The target is the bacterial UPF0235 protein AUK22_01115.

Target sequence: MPFSCLVAHARGVSLQVKAVPRSSRTEIVDFQEDRCRIKVRAPPVEGEANAALVAFLAKVFSLPKSRVLLERGARGKQKNFLLVGVDPMAAQEALKRASPPGSWKENE

Starting minibinder sequence: DEESRIIATNVMLNIYDAFEEGKTDEEAYALTRAMIRSFGLADDVGDQAVDLYLELVRRGAKPLLGEVVREFAPIVEEARRRAAQ

Predicted structure:
Amino acid sequence: MPFSCLVAHARGVSLQVKAVPRSSRTEIVDFQEDRCRIKVRAPPVEGEANAALVAFLAKVFSLPKSRVLLERGARGKQKNFLLVGVDPMAAQEALKRASPPGSWKENE
Amino acid sequence: DEESRIIATNVMLNIYDAFEEGKTDEEAYALTRAMIRSFGLADDVGDQAVDLYLELVRRGAKPLLGEVVREFAPIVEEARRRAAQ
């Protein structure tokens, strides 16, 4: 996969995220160290930040919130989400559409 | 087990989000039942999750996700064990 933050999973695709605090809105910033960096307003350890990320990712990947599962990192900046039933190619296209131009490289 | 922890985490996030959006208790129970069914679990498991969240809020602090998950995960684990029989 061209996005190293997307990892194949038996039930869909796992997305590796790094939450970046102190933002007025939730948005993808860039991709570094196998993680999609996403701005959040609340501290990453709070339920508000986790809930905002679930809602945001549901929109990005066109999934119900119940198909976006926080698997790891509830109390940290580094978080892993399982996108249930998502095709890896569809996940890649969704990330391309939601990411700033030039924030990712096709073949690094 | 890890699956029960993941289910518990995401059920509690859904409850947290519902109340932050201004949902009533009744609406939170309904939304949570729908989510718990998606995991193959009975409505009463979802009701227990909402009850637990509200009890922790009543104790005078906004519950941290870890606190509510530690309390709810064993309930999910037991419910999953029964559903597998």
């Amino acid at each position: 996969m061209p996005f190293s933050c997307l990892v194949a999973h038996a039930r869909g695709v796992s997305l590796q995220v790094k939450a970046v605090p102190r933002s007025s809105r939730t948005e993808i910033v860039d991709f570094q160290e196998d993680r999609c960096r996403i701005k959040v307003r609340a501290p990453p350890v709070e339920g508000e930040a986790n809930a905002a990320l679930v809602a945001f990712l549901a929109k990005v990947f066109s999934l119900p919130k119940s198909r976006v599962l926080l698997e790891r990192g509830a109390r940290g900046k580094q978080k892993n989400f399982l996108l249930v039933g998502v095709d890896p190619m569809a996940a890649q296209e969704a990330l391309k559409r939601a990411s700033p131009p030039g924030s990712w490289k096709e073949n690094e | 087990d890890e699956e029960s922890r993941i289910i518990a985490t995401n059920v509690m996030l859904n409850i947290y989000d519902a109340f932050e959006e201004g949902k009533t208790d009744e609406e939170a129970y309904a939304l949570t039942r729908a989510m718990i069914r998606s995991f193959g679990l009975a409505d009463d498991v979802g009701d227990q999750a909402v009850d637990l969240y509200l009890e922790l809020v009543r104790r005078g602090a906004k519950p941290l996700l870890g606190e509510v998950v530690r309390e709810f995960a064993p309930i999910v684990e037991e419910a999953r064990r029964r559903a597998a029989q």

All structures and binding changes here are computed predictions, not laboratory measurements.

We begin with the starting design as our reference and change binder glutamate 2 to aspartate. Glu2, in helix 1, only grazes the target's Arg72. This variant is predicted to bind about as tightly as the reference, so we keep Glu2. The binder shifts, Asp2 brushes target Gly73, Ala74 and Arg75, and binder Met35 leaves target Ser66. Neither acid seems to contribute much here.

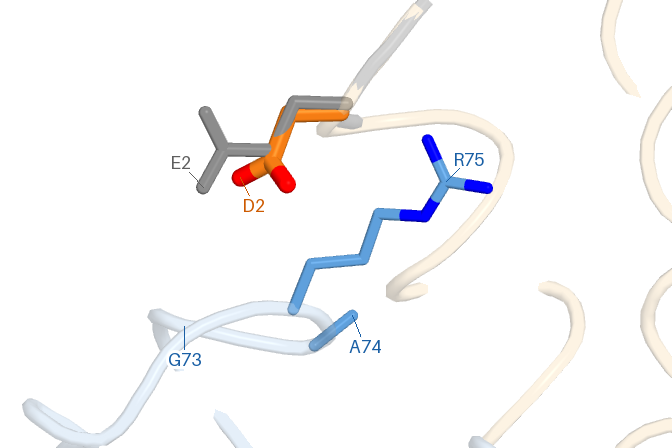
Glutamate 2 to aspartate, with the old binder laid onto the new pose: old side chain gray, new one orange, and target Gly73, Ala74 and Arg75 blue. These views use one predicted model apiece and draw its polar contacts as dashes; the text follows the consensus of the predictions, so the two can differ.

Further along that helix, we change leucine 13 to serine. Leu13 rests against target Asn50 and Leu70. In silico, this should lower affinity sharply. The binder can no longer be placed reliably, probably because small, polar serine cannot supply leucine's hydrophobic packing.

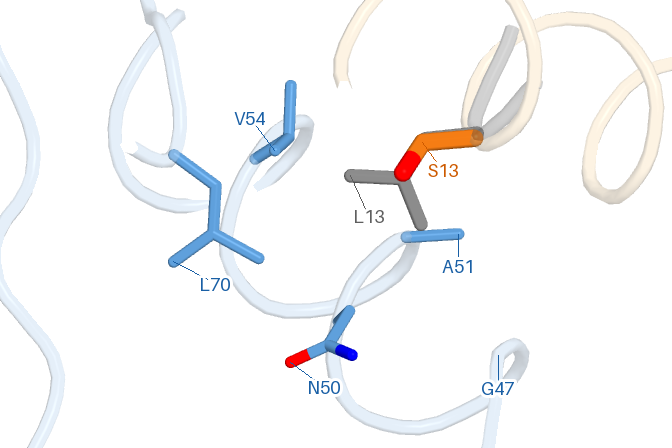
Leucine 13 to serine, overlaid on the reference pose near target Asn50, Ala51 and Leu70.

Now take a pair, glutamate 3 to aspartate and asparagine 10 to tryptophan. Glu3 forms a salt bridge with target Arg11, while Asn10 lies against target Leu69 and Leu70 and hydrogen-bonds to the Leu70 backbone. Compared with the reference, the pair is predicted to reduce affinity greatly. No dependable complex emerges. Tryptophan may be too large for that spot, but we cannot separate the two replacements.

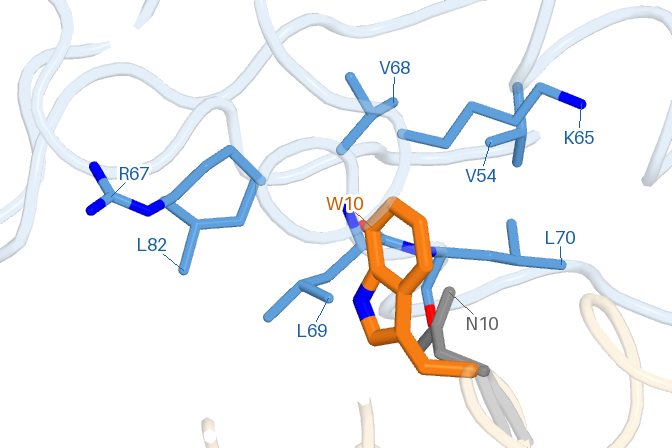
Asparagine 10 to tryptophan, overlaid on the reference pose near target Val68, Leu69 and Leu70.

In helix 2, we change methionine 35 to leucine. Met35 leans on Ser66 in a target loop. The modelled variant binds far more loosely, and its position is uncertain. Both side chains are hydrophobic, so methionine's reach and flexibility may be what matters.

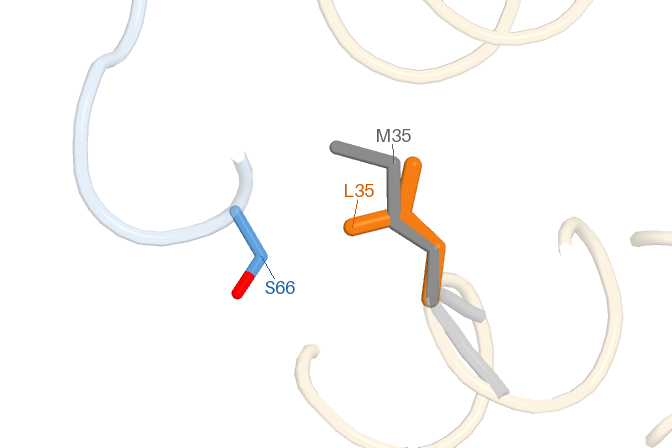
Methionine 35 to leucine, overlaid on the reference pose beside target Ser66.

Next comes leucine 13 to phenylalanine, again at the contact with target Asn50 and Leu70. By computation, affinity should fall steeply. No reliable arrangement is found. With serine also faring poorly, the site seems to need both a nonpolar side chain and a close match in size.

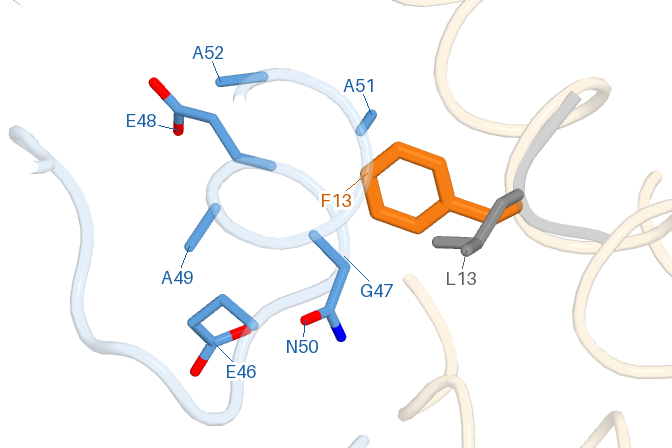
Leucine 13 to phenylalanine, overlaid on the reference pose near target Gly47, Asn50 and Ala51.

Consider aspartate 17 to leucine together with arginine 70 to isoleucine. Asp17, in helix 1, makes a salt bridge with target Lys65; binder Arg70, in helix 4, has no lasting target contact. Relative to the reference, the pair is predicted to enhance affinity greatly, and this variant becomes our reference.

Leu17 nestles against Ala51, Val54 and Ala55 on a target helix, as well as Lys65, and binder Asn14 gains a hydrogen bond to the backbone of target Ser66. Ile70 still makes no steady contact. Covering that nonpolar patch is plausibly worth more than the salt bridge, although neither replacement is tested alone.

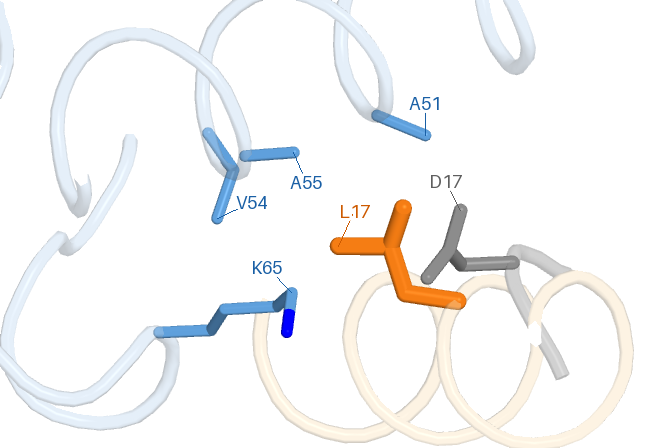
Aspartate 17 to leucine, with target Ala51, Val54, Ala55 and Lys65.

On that background, we change methionine 35 to aspartate and leucine 65 to isoleucine. Met35 touches target Ser66, and binder Leu65, in helix 4, meets target Gly47 and Asn50. This binder is expected to hold the target much more loosely. Asp35 scarcely reaches Ser66, Ile65 keeps only Gly47, and binder Asn14 loses its hydrogen bond. Thinner packing at either site could be responsible.

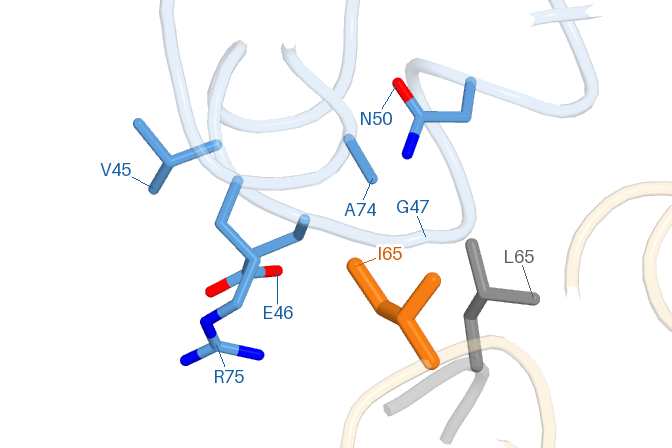
Leucine 65 to isoleucine, with target Gly47, Asn50 and their neighbours.

What about asparagine 10 to valine? Remember that Asn10 contacts target Leu69 and Leu70 and bonds to the latter's backbone. In silico, this should lower affinity substantially. The binder finds no convincing placement, perhaps because valine's side chain cannot form that hydrogen bond.

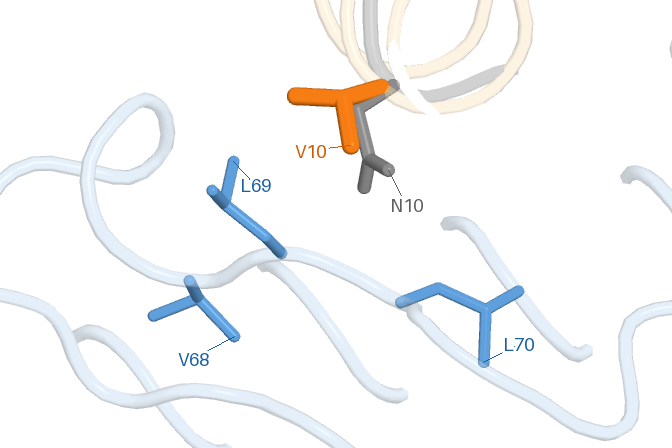
Asparagine 10 to valine, overlaid on the reference pose near target Val68, Leu69 and Leu70.

One helical turn earlier, we change isoleucine 6 to arginine. Ile6 sits against Glu71 on a target strand. Compared with the reference, this is predicted to reduce affinity greatly. Yet Arg6 keeps the packing and adds both a salt bridge to Glu71 and a hydrogen bond to its backbone. The contacts do not explain this result.

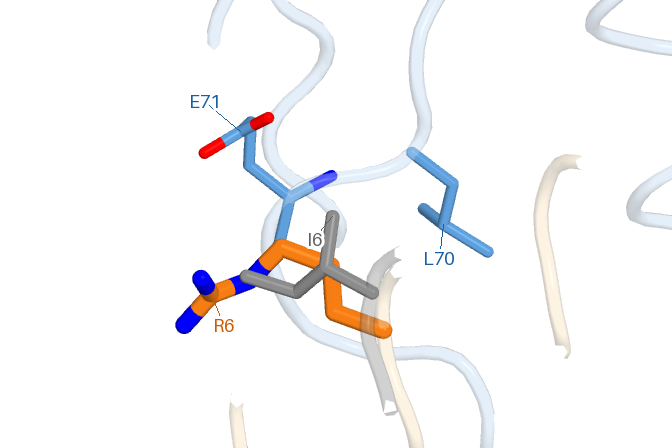
Isoleucine 6 to arginine, with target Leu70 and Glu71.

Now we change asparagine 14 to tyrosine. Asn14 hydrogen-bonds to the backbone of target Ser66. The prediction is much looser binding. Tyr14 lies against target Lys65 and Ser66 without that bond, suggesting that a ring's extra surface is a poor substitute for it.

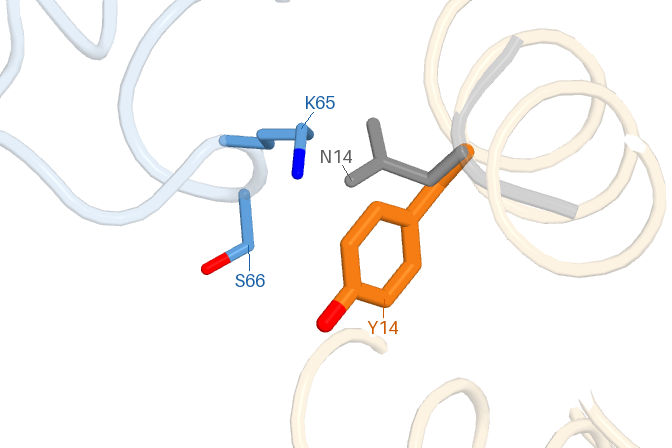
Asparagine 14 to tyrosine, with target Lys65 and Ser66.

The next variant combines asparagine 10 to phenylalanine with methionine 35 to tyrosine. Asn10 engages target Leu69 and Leu70, and Met35 meets target Ser66. Computationally, affinity should drop a long way. There is no trustworthy structure to inspect. Phenylalanine cannot make asparagine's hydrogen bond, and either ring might crowd the interface.

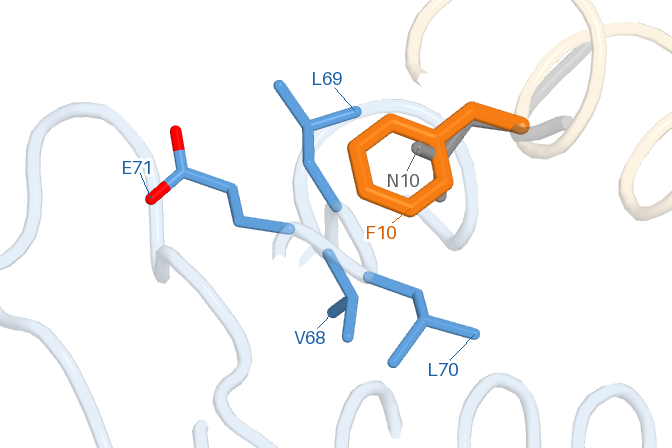
Asparagine 10 to phenylalanine, overlaid on the reference pose near target Leu69, Leu70 and Glu71.

Take asparagine 14 to phenylalanine with glutamate 21 to serine. Asn14 bonds to the backbone of target Ser66, and Glu21 forms a salt bridge with target Lys65. Against the reference, these replacements are predicted to reduce affinity sharply. Phe14 merely rests on Ser66, and Ser21 has no stable partner on the target. Losing either polar interaction could contribute.

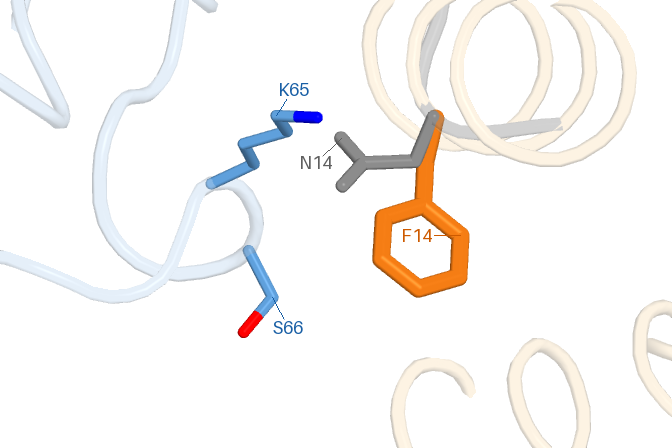
Asparagine 14 to phenylalanine, with target Lys65 and Ser66.

We then pair asparagine 10 to aspartate with tyrosine 16 to serine. Asn10 bonds to the backbone of target Leu70, while Tyr16 covers target Ala51. As modelled, this binder holds far more loosely, with no well-defined position. Aspartate resembles asparagine in shape but lacks its hydrogen-bond donor, which may matter; so may the loss of tyrosine's packing.

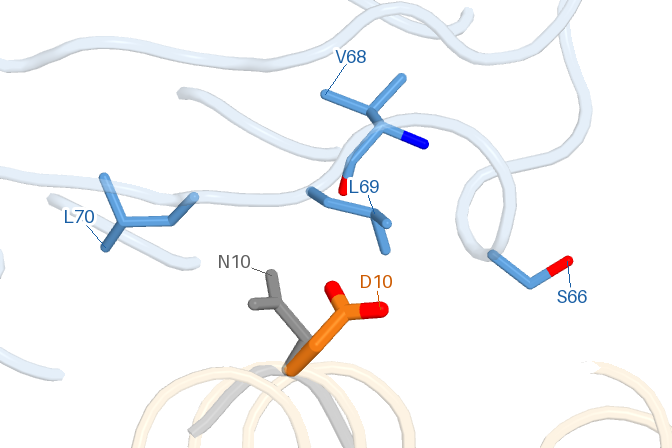
Asparagine 10 to aspartate, overlaid on the reference pose near target Ser66, Leu69 and Leu70.

Back at the contact with target Glu71, we change isoleucine 6 to lysine. In silico, this should lower affinity greatly, and the complex becomes uncertain. Taken with arginine, it suggests that a compact hydrophobic side chain suits this position better than a long, positive one, despite the neighbouring acid.

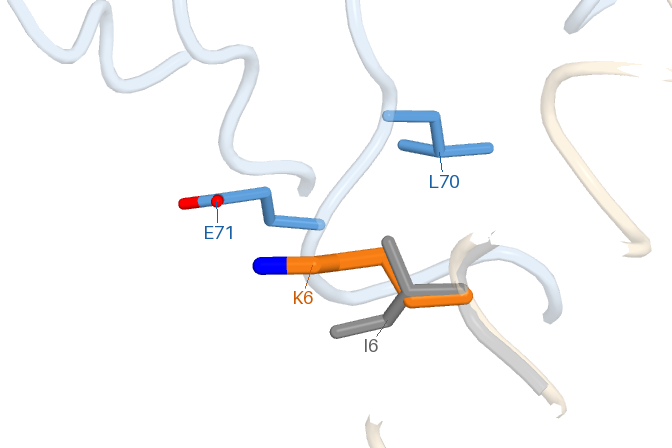
Isoleucine 6 to lysine, overlaid on the reference pose near target Leu70 and Glu71.

Now consider leucine 17 to serine with leucine 64 to alanine. Leu17 covers target Ala51, Val54, Ala55 and Lys65; Leu64, in a binder loop, just skims target Val45. Compared with the reference, the pair is predicted to reduce affinity steeply. Ser17 hydrogen-bonds to Lys65 but gives up the nonpolar patch, Ala64 has no persistent contact, and binder Asn14 loses its bond to target Ser66. The uncovered patch is a likely cause, though Ala64 may share the blame.

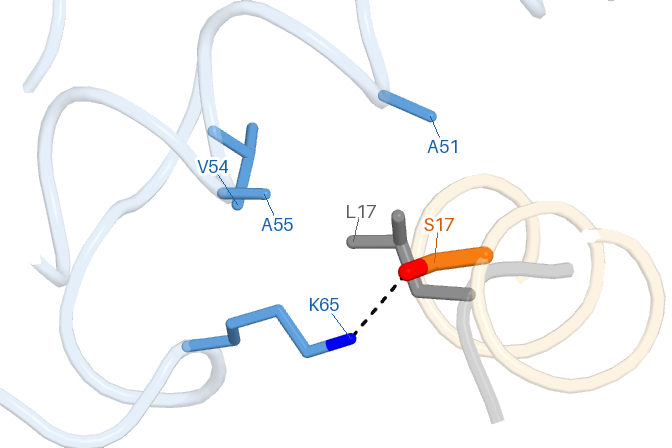
Leucine 17 to serine, with target Ala51, Val54, Ala55 and Lys65.

Next we change alanine 18 to aspartate. Ala18, in helix 1, makes no consistent contact with the target. This variant is predicted to bind more tightly, and it becomes the reference. Asp18 forms a salt bridge with target Lys65, and binder Asn14 now packs against target Lys65 and Ser66. Binder Lys23 also comes near that lysine, but the added attraction apparently outweighs any repulsion.

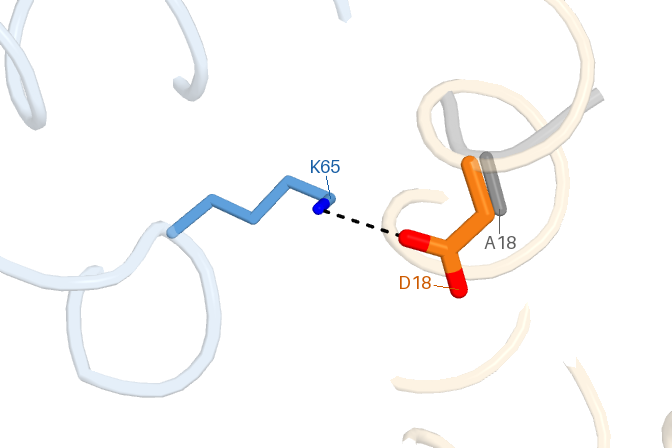
Alanine 18 to aspartate, with target Lys65.

From there, we combine leucine 13 to phenylalanine with aspartate 18 to glutamine. Leu13 now touches target Asn50, Ala51 and Leu70, and Asp18 pairs with target Lys65. By computation, affinity should be far lower. The binder has no reliable placement. Phenylalanine alone had that effect earlier, and removing the charge at position 18 may add to the cost.

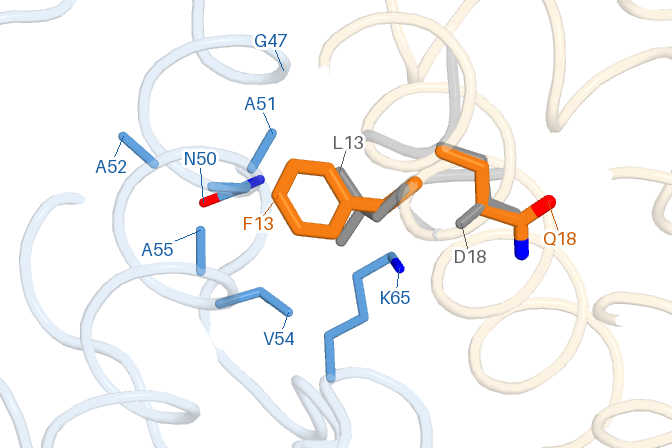
Leucine 13 to phenylalanine and aspartate 18 to glutamine, overlaid on the reference pose near target Asn50, Ala51 and Lys65.

The best design overall therefore carries aspartate 17 to leucine, alanine 18 to aspartate and arginine 70 to isoleucine. It is predicted to bind far more tightly than the start, and its interface is modelled with confidence.

Its sequence: DEESRIIATNVMLNIYLDFEEGKTDEEAYALTRAMIRSFGLADDVGDQAVDLYLELVRRGAKPLLGEVVIEFAPIVEEARRRAAQ

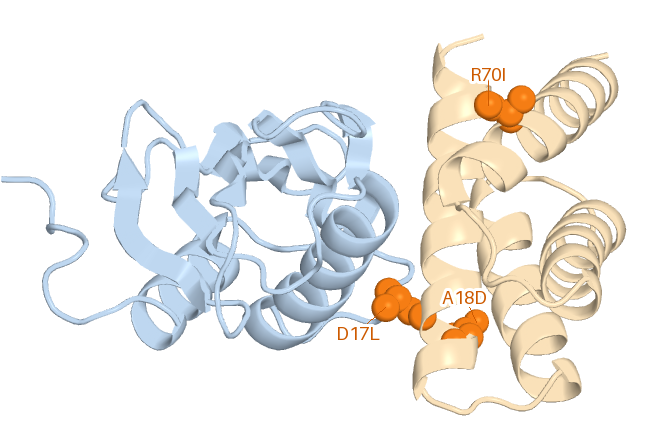
The whole final complex, with the target pale blue, the binder pale orange and the side chains that differ from the start as orange spheres.

So what does this target want? The predictions favor a binder whose first helix carries most of the interface. They favor aliphatic side chains at three positions: Ile6 against target Glu71, Leu13 against target Asn50, Ala51 and Leu70, and Leu17 over target Ala51, Val54 and Ala55. They favor asparagines at binder positions 10 and 14, bonding to the target backbone at Leu70 and Ser66, and acids at 18 and 21, facing target Lys65. Binder Met35 supports this from helix 2. Binder Tyr16, Phe39 and Leu65 add packing, although their individual contributions, like those of Glu21 and Ile70, are untested.

The predictions argue against aromatic rings at binder positions 10, 13 and 14, small polar residues at 13 and 17, a shorter side chain at 35, and a positive charge at 6, even when it makes a salt bridge.